# Mutating a minibinder against a CBM20 domain-containing protein

The target is a CBM20 domain-containing protein from Gammaproteobacteria.

Target sequence: MPASGRRAGSVVTVIVAKYDVGFGNSLYIRGEGAGLSWDTSVLMKNVENDVWVWTTNEMTEGMVSFKFLINDSTEHWSSGDNLSASAGETTTVSPSF

Starting binder sequence: MKKREVEFSFSNSDFGFDFEGRAEASSKSEFIETVFKVLQRADEEGEFDEVADNAPYILDIAVEQWDAFLAAQ

This is the structural model for those sequences.
């Protein structure tokens, strides 16, 4: 039996962040939409030194708004405005801190 | 690095899905991006609808398949 459930009309949405946080550090995502929260972070998957990936199957349509944190520290938010990604797409960004 | 055409496949009898495709990529990040874009299109076209339920597994396998491709060069 699969460990994950499929919601009717759900699509895979992928966010790729290109940023080298340095050895021993991790990148987190926060936001609104797709179960994200501005108060609680989600650890991103490190697939290469400077490549971090987050996926979600909780969207059917619309957009997610998000920013990044180094080591889940509210003193290390990515700079600039909130970023966005559309449901069912793969969005790649290179955040600044 | 020059773009390469890399085969990818996902098979998991526990989830009942099987998919094969090809992705042109010059880096691991580009390969992952392209794999998901191919799968997202296949899902839209009704050719493969297991992507959303299996995305973390697919990501792990894509990483493994890129690394195996490089090791075989």
């Amino acid at each position: 039996m699969p460990a994950s459930g499929r919601r009717a009309g759900s699509v895979v949405t992928v966010i790729v962040a290109k940023y080298d946080v340095g050895f021993g550090n991790s990148l987190y995502i926060r936001g609104e939409g797709a179960g994200l929260s501005w108060d609680t972070s989600v650890l991103m998957k490190n697939v290469e030194n400077d490549v971090w990936v987050w996926t979600t199957n909780e969207m059917t349509e619309g957009m997610v708004s998000f920013k990044f944190l180094i080591n889940d520290s509210t003193e290390h938010w990515s700079s600039g405005d909130n970023l966005s990604a559309s449901a069912g797409e793969t969005t790649t960004v290179s955040p600044s801190f | 690095m020059k773009k390469r055409e890399v085969e990818f496949s996902f098979s998991n009898s526990d989830f009942g899905f099987d998919f094969e495709g090809r992705a042109e990529a010059s880096s691991k990040s580009e390969f992952i991006e392209t794999v998901f874009k191919v799968l997202q299109r296949a899902d839209e076209e009704g050719e493969f609808d297991e992507v959303a339920d299996n995305a973390p597994y697919i990501l792990d396998i894509a990483v493994e398949q890129w690394d195996a491709f490089l090791a075989a060069q």

All structures and binding outcomes described here come from a prediction model, and none has been measured.

## Round 1: p.Phe36Tyr

The binder mutation p.Phe36Tyr is predicted to leave complex formation about unchanged. Phe36, in helix 1, rests against the target's Val12 and Val14, while tyrosine keeps only the Val14 contact. The retained aromatic ring probably does most of the work, and the added hydroxyl brings no evident benefit. The starting design remains the parent sequence.

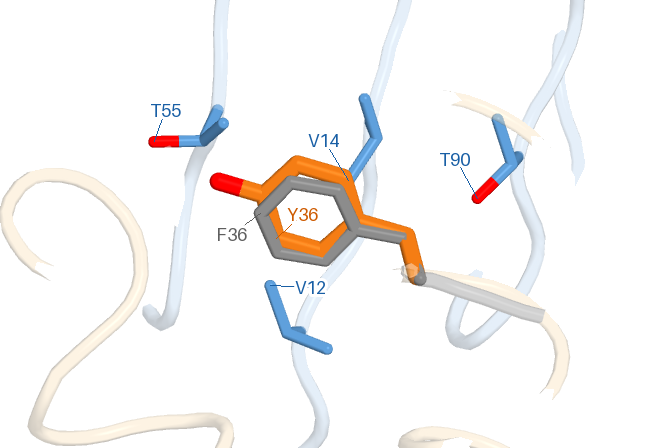
The p.Phe36Tyr site, with the old side chain in gray, the new one in orange, and target residues Val12, Val14, Thr55 and Thr90 in blue. These views use one predicted model apiece and draw its polar contacts as dashes; the description keeps to bonds found in a majority of the models.

## Round 2: p.Leu59Tyr

With p.Leu59Tyr, the modelled complex seems far more loosely bound. Leu59, in helix 2, lies against the target's strand residues Lys45, Val47 and Val53. The mutant cannot be placed reliably on the target, so its contacts are unknown. A large ring with a polar tip may fit poorly on this mostly aliphatic patch. Leucine stays.

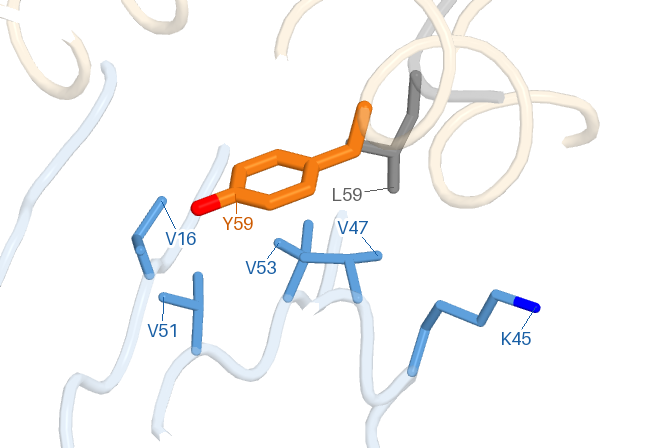
The p.Leu59Tyr site with target residues Val16, Lys45, Val47, Val51 and Val53.

## Round 3: p.Asp60His

For p.Asp60His, the predicted change in binding is a decrease. Asp60, in helix 2, forms a salt bridge with target Lys45, whereas the largely neutral histidine finds no lasting partner. Losing the charge pair is a plausible cause, although other contacts shift too, including loss of the bridge from binder Glu33 to target Lys18. Aspartate is retained.

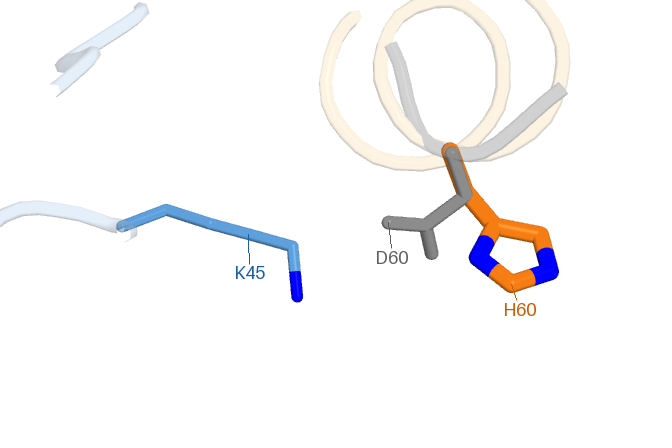
The p.Asp60His site with target Lys45.

## Round 4: p.Asp53Glu

Against the target, the p.Asp53Glu form is predicted to perform worse than the parent sequence and is dropped. Asp53, in helix 2, grazes target Ser4, Gly5 and Asn57, while glutamate brushes only Asn57. Binder Glu33, Lys37 and Gln40 also lose touch with target Lys18, Thr90 and Gly88, respectively. Since the charge is conserved, length may matter, but such faint local contacts offer little explanation.

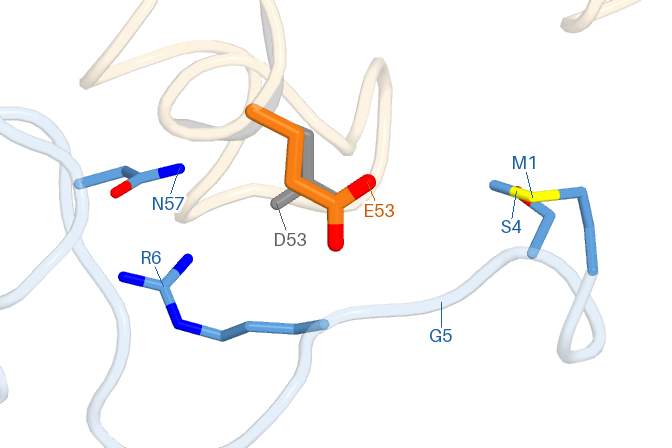
The p.Asp53Glu site with target residues including Ser4, Gly5, Arg6 and Asn57.

## Round 5: p.Lys28Asn

In the model, p.Lys28Asn likely disfavors complex formation. Lys28, in helix 1, hydrogen-bonds to the backbone of target Val47 and leans on Glu48. Asparagine keeps these interactions and adds a hydrogen bond to Glu48, but binder Glu33 loses its bridge to target Lys18, and binder Phe36 leaves target Val12. The new bond may not repay those losses or the removal of a positive charge beside an acid. The parent sequence stands.

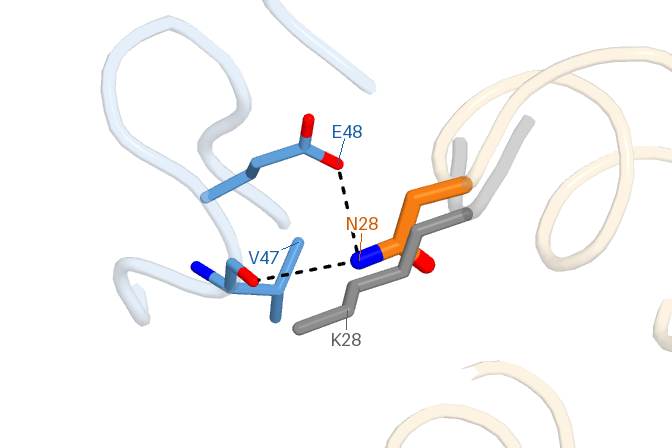
The p.Lys28Asn site with target Val47 and Glu48.

## Round 6: p.Lys28Glu

With p.Lys28Glu, the computed complex seems much more loosely bound, so lysine stays. Glutamate touches target Val47 and Glu48 but cannot donate lysine's hydrogen bond to the Val47 backbone. It also sets a negative charge close to Glu48, and binder Glu33 and Lys37 lose contacts further along the helix. Repulsion, added to the missing bond, could explain why it fares worse than asparagine.

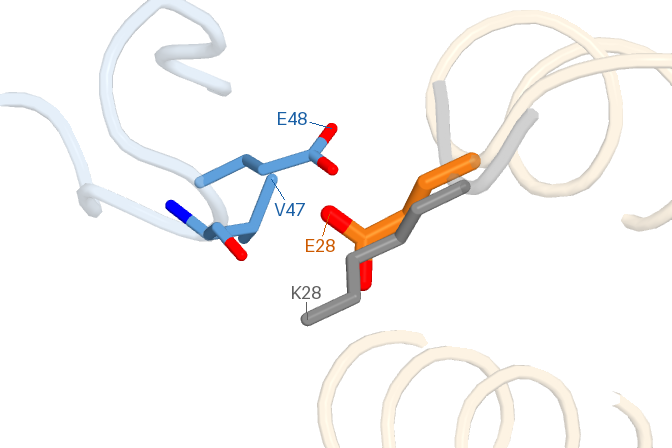
The p.Lys28Glu site with target Val47 and Glu48.

## Round 7: p.Asn54Phe

For p.Asn54Phe, predicted binding shows essentially no change. Neither asparagine nor phenylalanine at this helix 2 position engages the target consistently. Added hydrophobic surface presumably earns nothing when it has no partner to bury itself against, and the mutation is not kept.

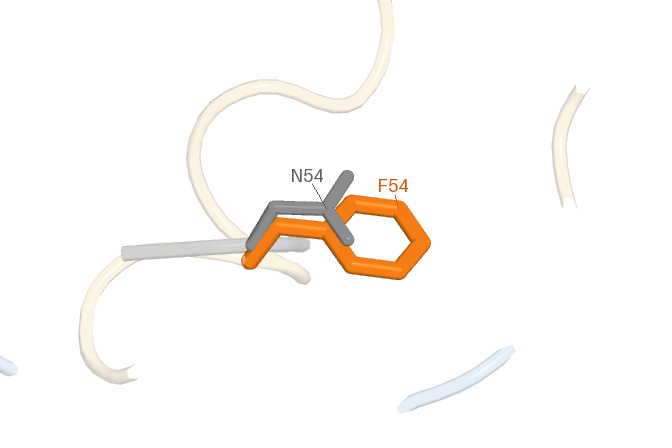
The p.Asn54Phe site, with no target residue near enough to be drawn.

## Round 8: p.Phe15Val

The p.Phe15Val form is expected to perform worse against the target than the parent sequence and is set aside. Phe15, in a binder loop, only skims target Ala3, and valine makes no persistent contact. Binder Glu33, Lys37 and Gln40 lose the same contacts as in round 4. Because these losses follow unrelated mutations, they may reflect a general shift in the pose, and the specific cause here is unclear.

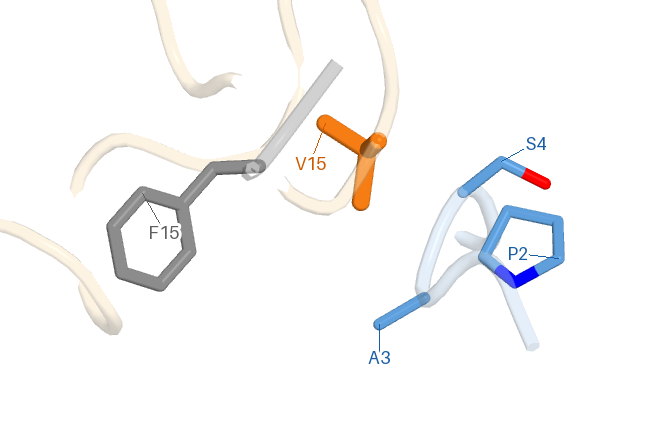
The p.Phe15Val site with target Pro2, Ala3 and Ser4.

## Round 9: p.Phe36Ile

The mutation p.Phe36Ile is predicted to strongly disfavor complex formation. Phenylalanine covers target Val12 and Val14, while the isoleucine variant yields no trustworthy bound arrangement to inspect. Given that tyrosine is tolerated, hydrophobicity alone appears insufficient: a flat ring may span these valines in a way that a shorter, β-branched side chain cannot. Phe36 stays.

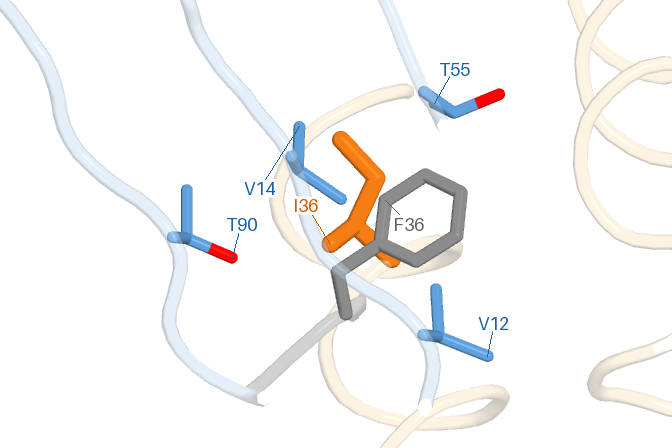
The p.Phe36Ile site with target Val12, Val14, Thr55 and Thr90.

## Round 10: p.Gln40Leu

With p.Gln40Leu, the modelled complex looks far less tightly bound. Gln40, in helix 1, sits against target Val12, Gly88 and Glu89, hydrogen-bonding to the backbones of Val12 and Glu89 and to Thr90. Leucine retains only a nonpolar contact with Val12, and binder Glu33 and Lys37 lose contacts as well. The target's exposed backbone groups probably need a polar partner, which leucine cannot supply. Glutamine is retained.

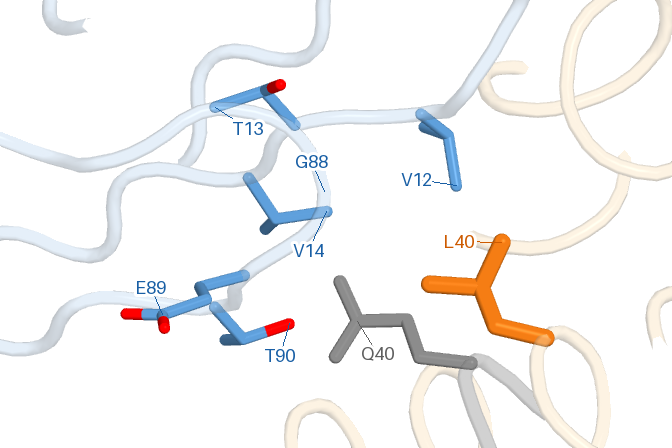
The p.Gln40Leu site with target residues including Val12, Gly88, Glu89 and Thr90.

## Round 11: p.Lys28Arg

For p.Lys28Arg, the computed change in binding is a large decrease. Like lysine, arginine bonds to the backbone of target Val47, and both it and binder Ser29 gain backbone hydrogen bonds with target Glu48. However, binder Glu33, Ala55 and Leu59 lose their packing against target Thr92, Thr55 and Val47, respectively. Accommodating the bulkier group may unsettle both helices, so positive charge alone seems insufficient. Lys28 remains.

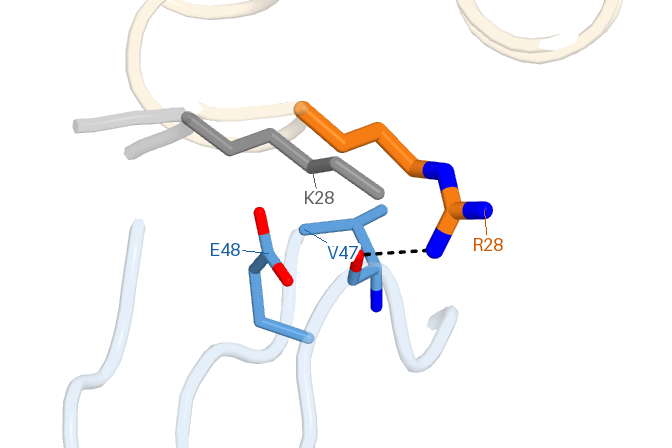
The p.Lys28Arg site with target Val47 and Glu48.

## Round 12: p.Val63Ile

Against the target, the p.Val63Ile form is predicted to perform better than the parent sequence. Both valine and isoleucine at this helix 2 position contact target Val47. Binder Lys28 now also packs against Val47 as binder Leu59 lets go of it, and binder Ser29 gains a backbone hydrogen bond with target Glu48. The extra carbon may fill the space around Val47 more snugly while preserving β-branching. This variant becomes the parent sequence.

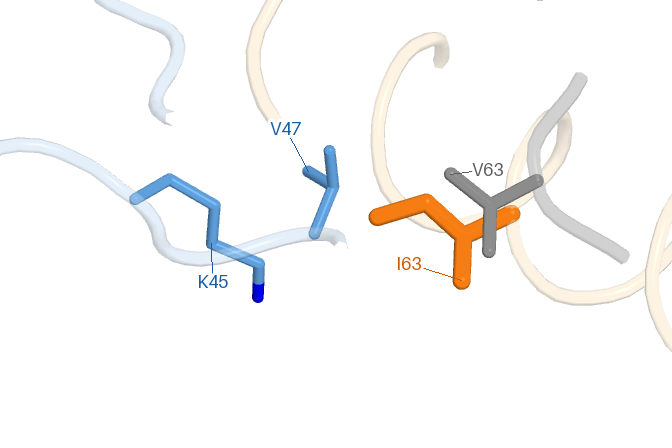
The p.Val63Ile site with target Lys45 and Val47.

## Round 13: p.Asp49Met

On the Ile63 background, p.Asp49Met is predicted to sharply disfavor complex formation and is discarded. Asp49, in a binder loop, makes glancing contact with target Arg6. Methionine holds no steady contact, and the backbone hydrogen bond between binder Ala52 and target Asn57 disappears. The acid may complement this basic stretch of the target or shape its own loop, but the contacts do not fully explain so large a drop.

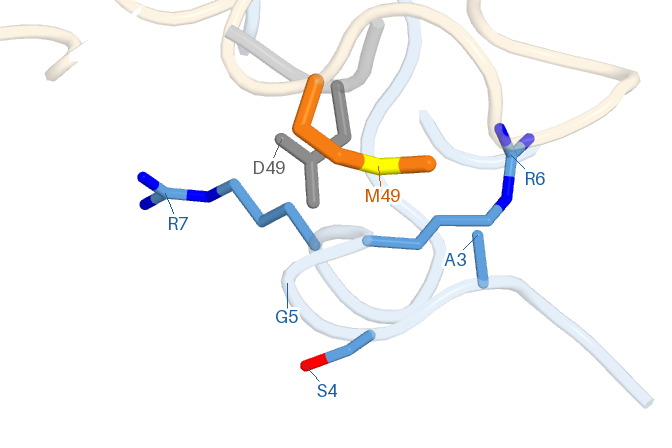
The p.Asp49Met site with target residues Ala3 through Arg7.

## Round 14: p.Lys37Arg

With p.Lys37Arg, the modelled complex seems about as tightly bound as before. Lys37, in helix 1, lies against target Thr90, and arginine keeps that contact while adding a hydrogen bond to the Thr90 backbone. Such a bond may do little more than replace one with water. The parent sequence keeps lysine.

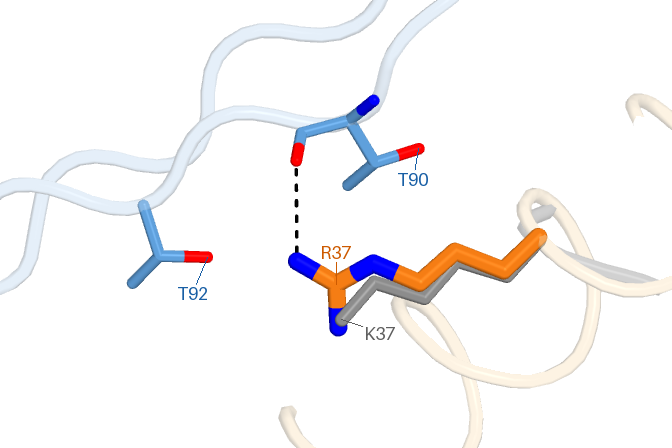
The p.Lys37Arg site with target Thr90 and Thr92.

## Round 15: p.Phe48Ala

For p.Phe48Ala, the predicted change in binding is an increase. Neither side chain at this loop position has a stable contact with the target. Nearby, binder Ala52 trades its backbone hydrogen bond with target Asn57 for packing against that residue. Removing the ring may let the loop and helix 2 settle differently, though the contacts do not establish this. Ala48 joins Ile63 in the parent sequence.

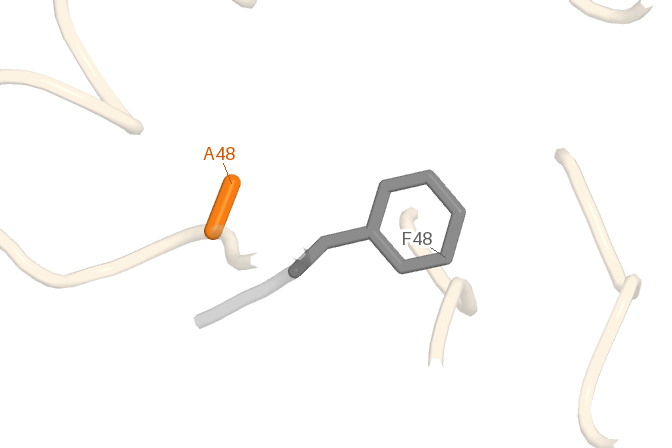
The p.Phe48Ala site, with no target residue near enough to be drawn.

## Round 16: p.Gln40Asn

Against the target, the p.Gln40Asn form is predicted to perform far worse than the parent sequence and is not adopted. In that parent, Gln40 bonds to the backbones of target Val12, Gly88, Glu89 and Thr90, and to the Thr90 side chain. Asparagine keeps only the Val12 and Gly88 bonds and loses glutamine's packing. Taken with the leucine result, this suggests that the site needs both the amide and glutamine's reach.

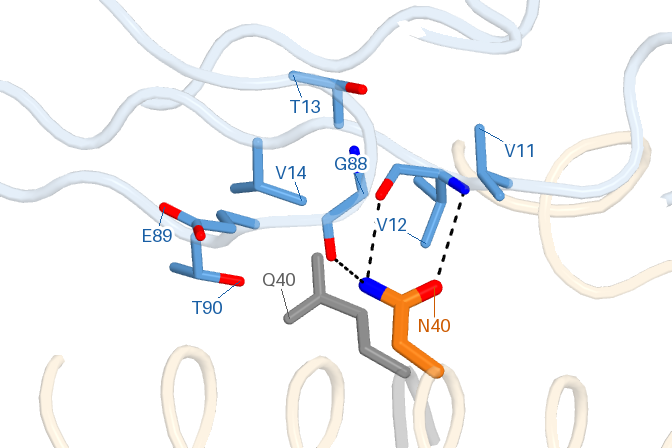
The p.Gln40Asn site with target residues including Val12, Gly88, Glu89 and Thr90.

## What the predictions favor

The best design carries p.Phe48Ala and p.Val63Ile. It is predicted to bind better than the starting design, and its interface is modelled with confidence.

Final binder sequence: MKKREVEFSFSNSDFGFDFEGRAEASSKSEFIETVFKVLQRADEEGEADEVADNAPYILDIAIEQWDAFLAAQ

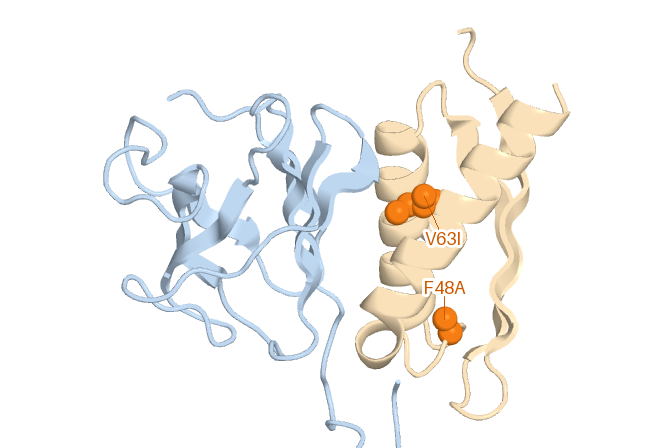
The whole final complex, with the target in pale blue, the binder in pale orange, and the side chains from p.Phe48Ala and p.Val63Ile as orange spheres.

The predictions favor a pair of helices that cover the target's valines with closely fitted nonpolar side chains. That means an aromatic ring at binder position 36 over target Val14, leucine rather than tyrosine at 59 against target Lys45 and Val53, and isoleucine rather than valine at 63 against target Val47.

Among polar residues, they favor glutamine at 40 for the target backbone at Val12 and Gly88 to Thr90, lysine at 28 beside target Val47 and Glu48, and aspartate at 60 opposite target Lys45. Aspartate is also preferred to the replacements tried at 49 and 53, and in the final model Asp53 pairs with target Arg7 and Asn57. Binder Glu33 and Arg41 form salt bridges with target Lys18 and Glu89, respectively, though neither is tested by mutation.

Position 37 accepts lysine or arginine, position 54 tolerates phenylalanine, and alanine is favored over phenylalanine at 48, although trimming Phe15 to valine is unfavorable. The changes most to avoid, by these predictions, are isoleucine at 36, tyrosine at 59, methionine at 49, glutamate or arginine at 28, and a shorter or nonpolar side chain at 40.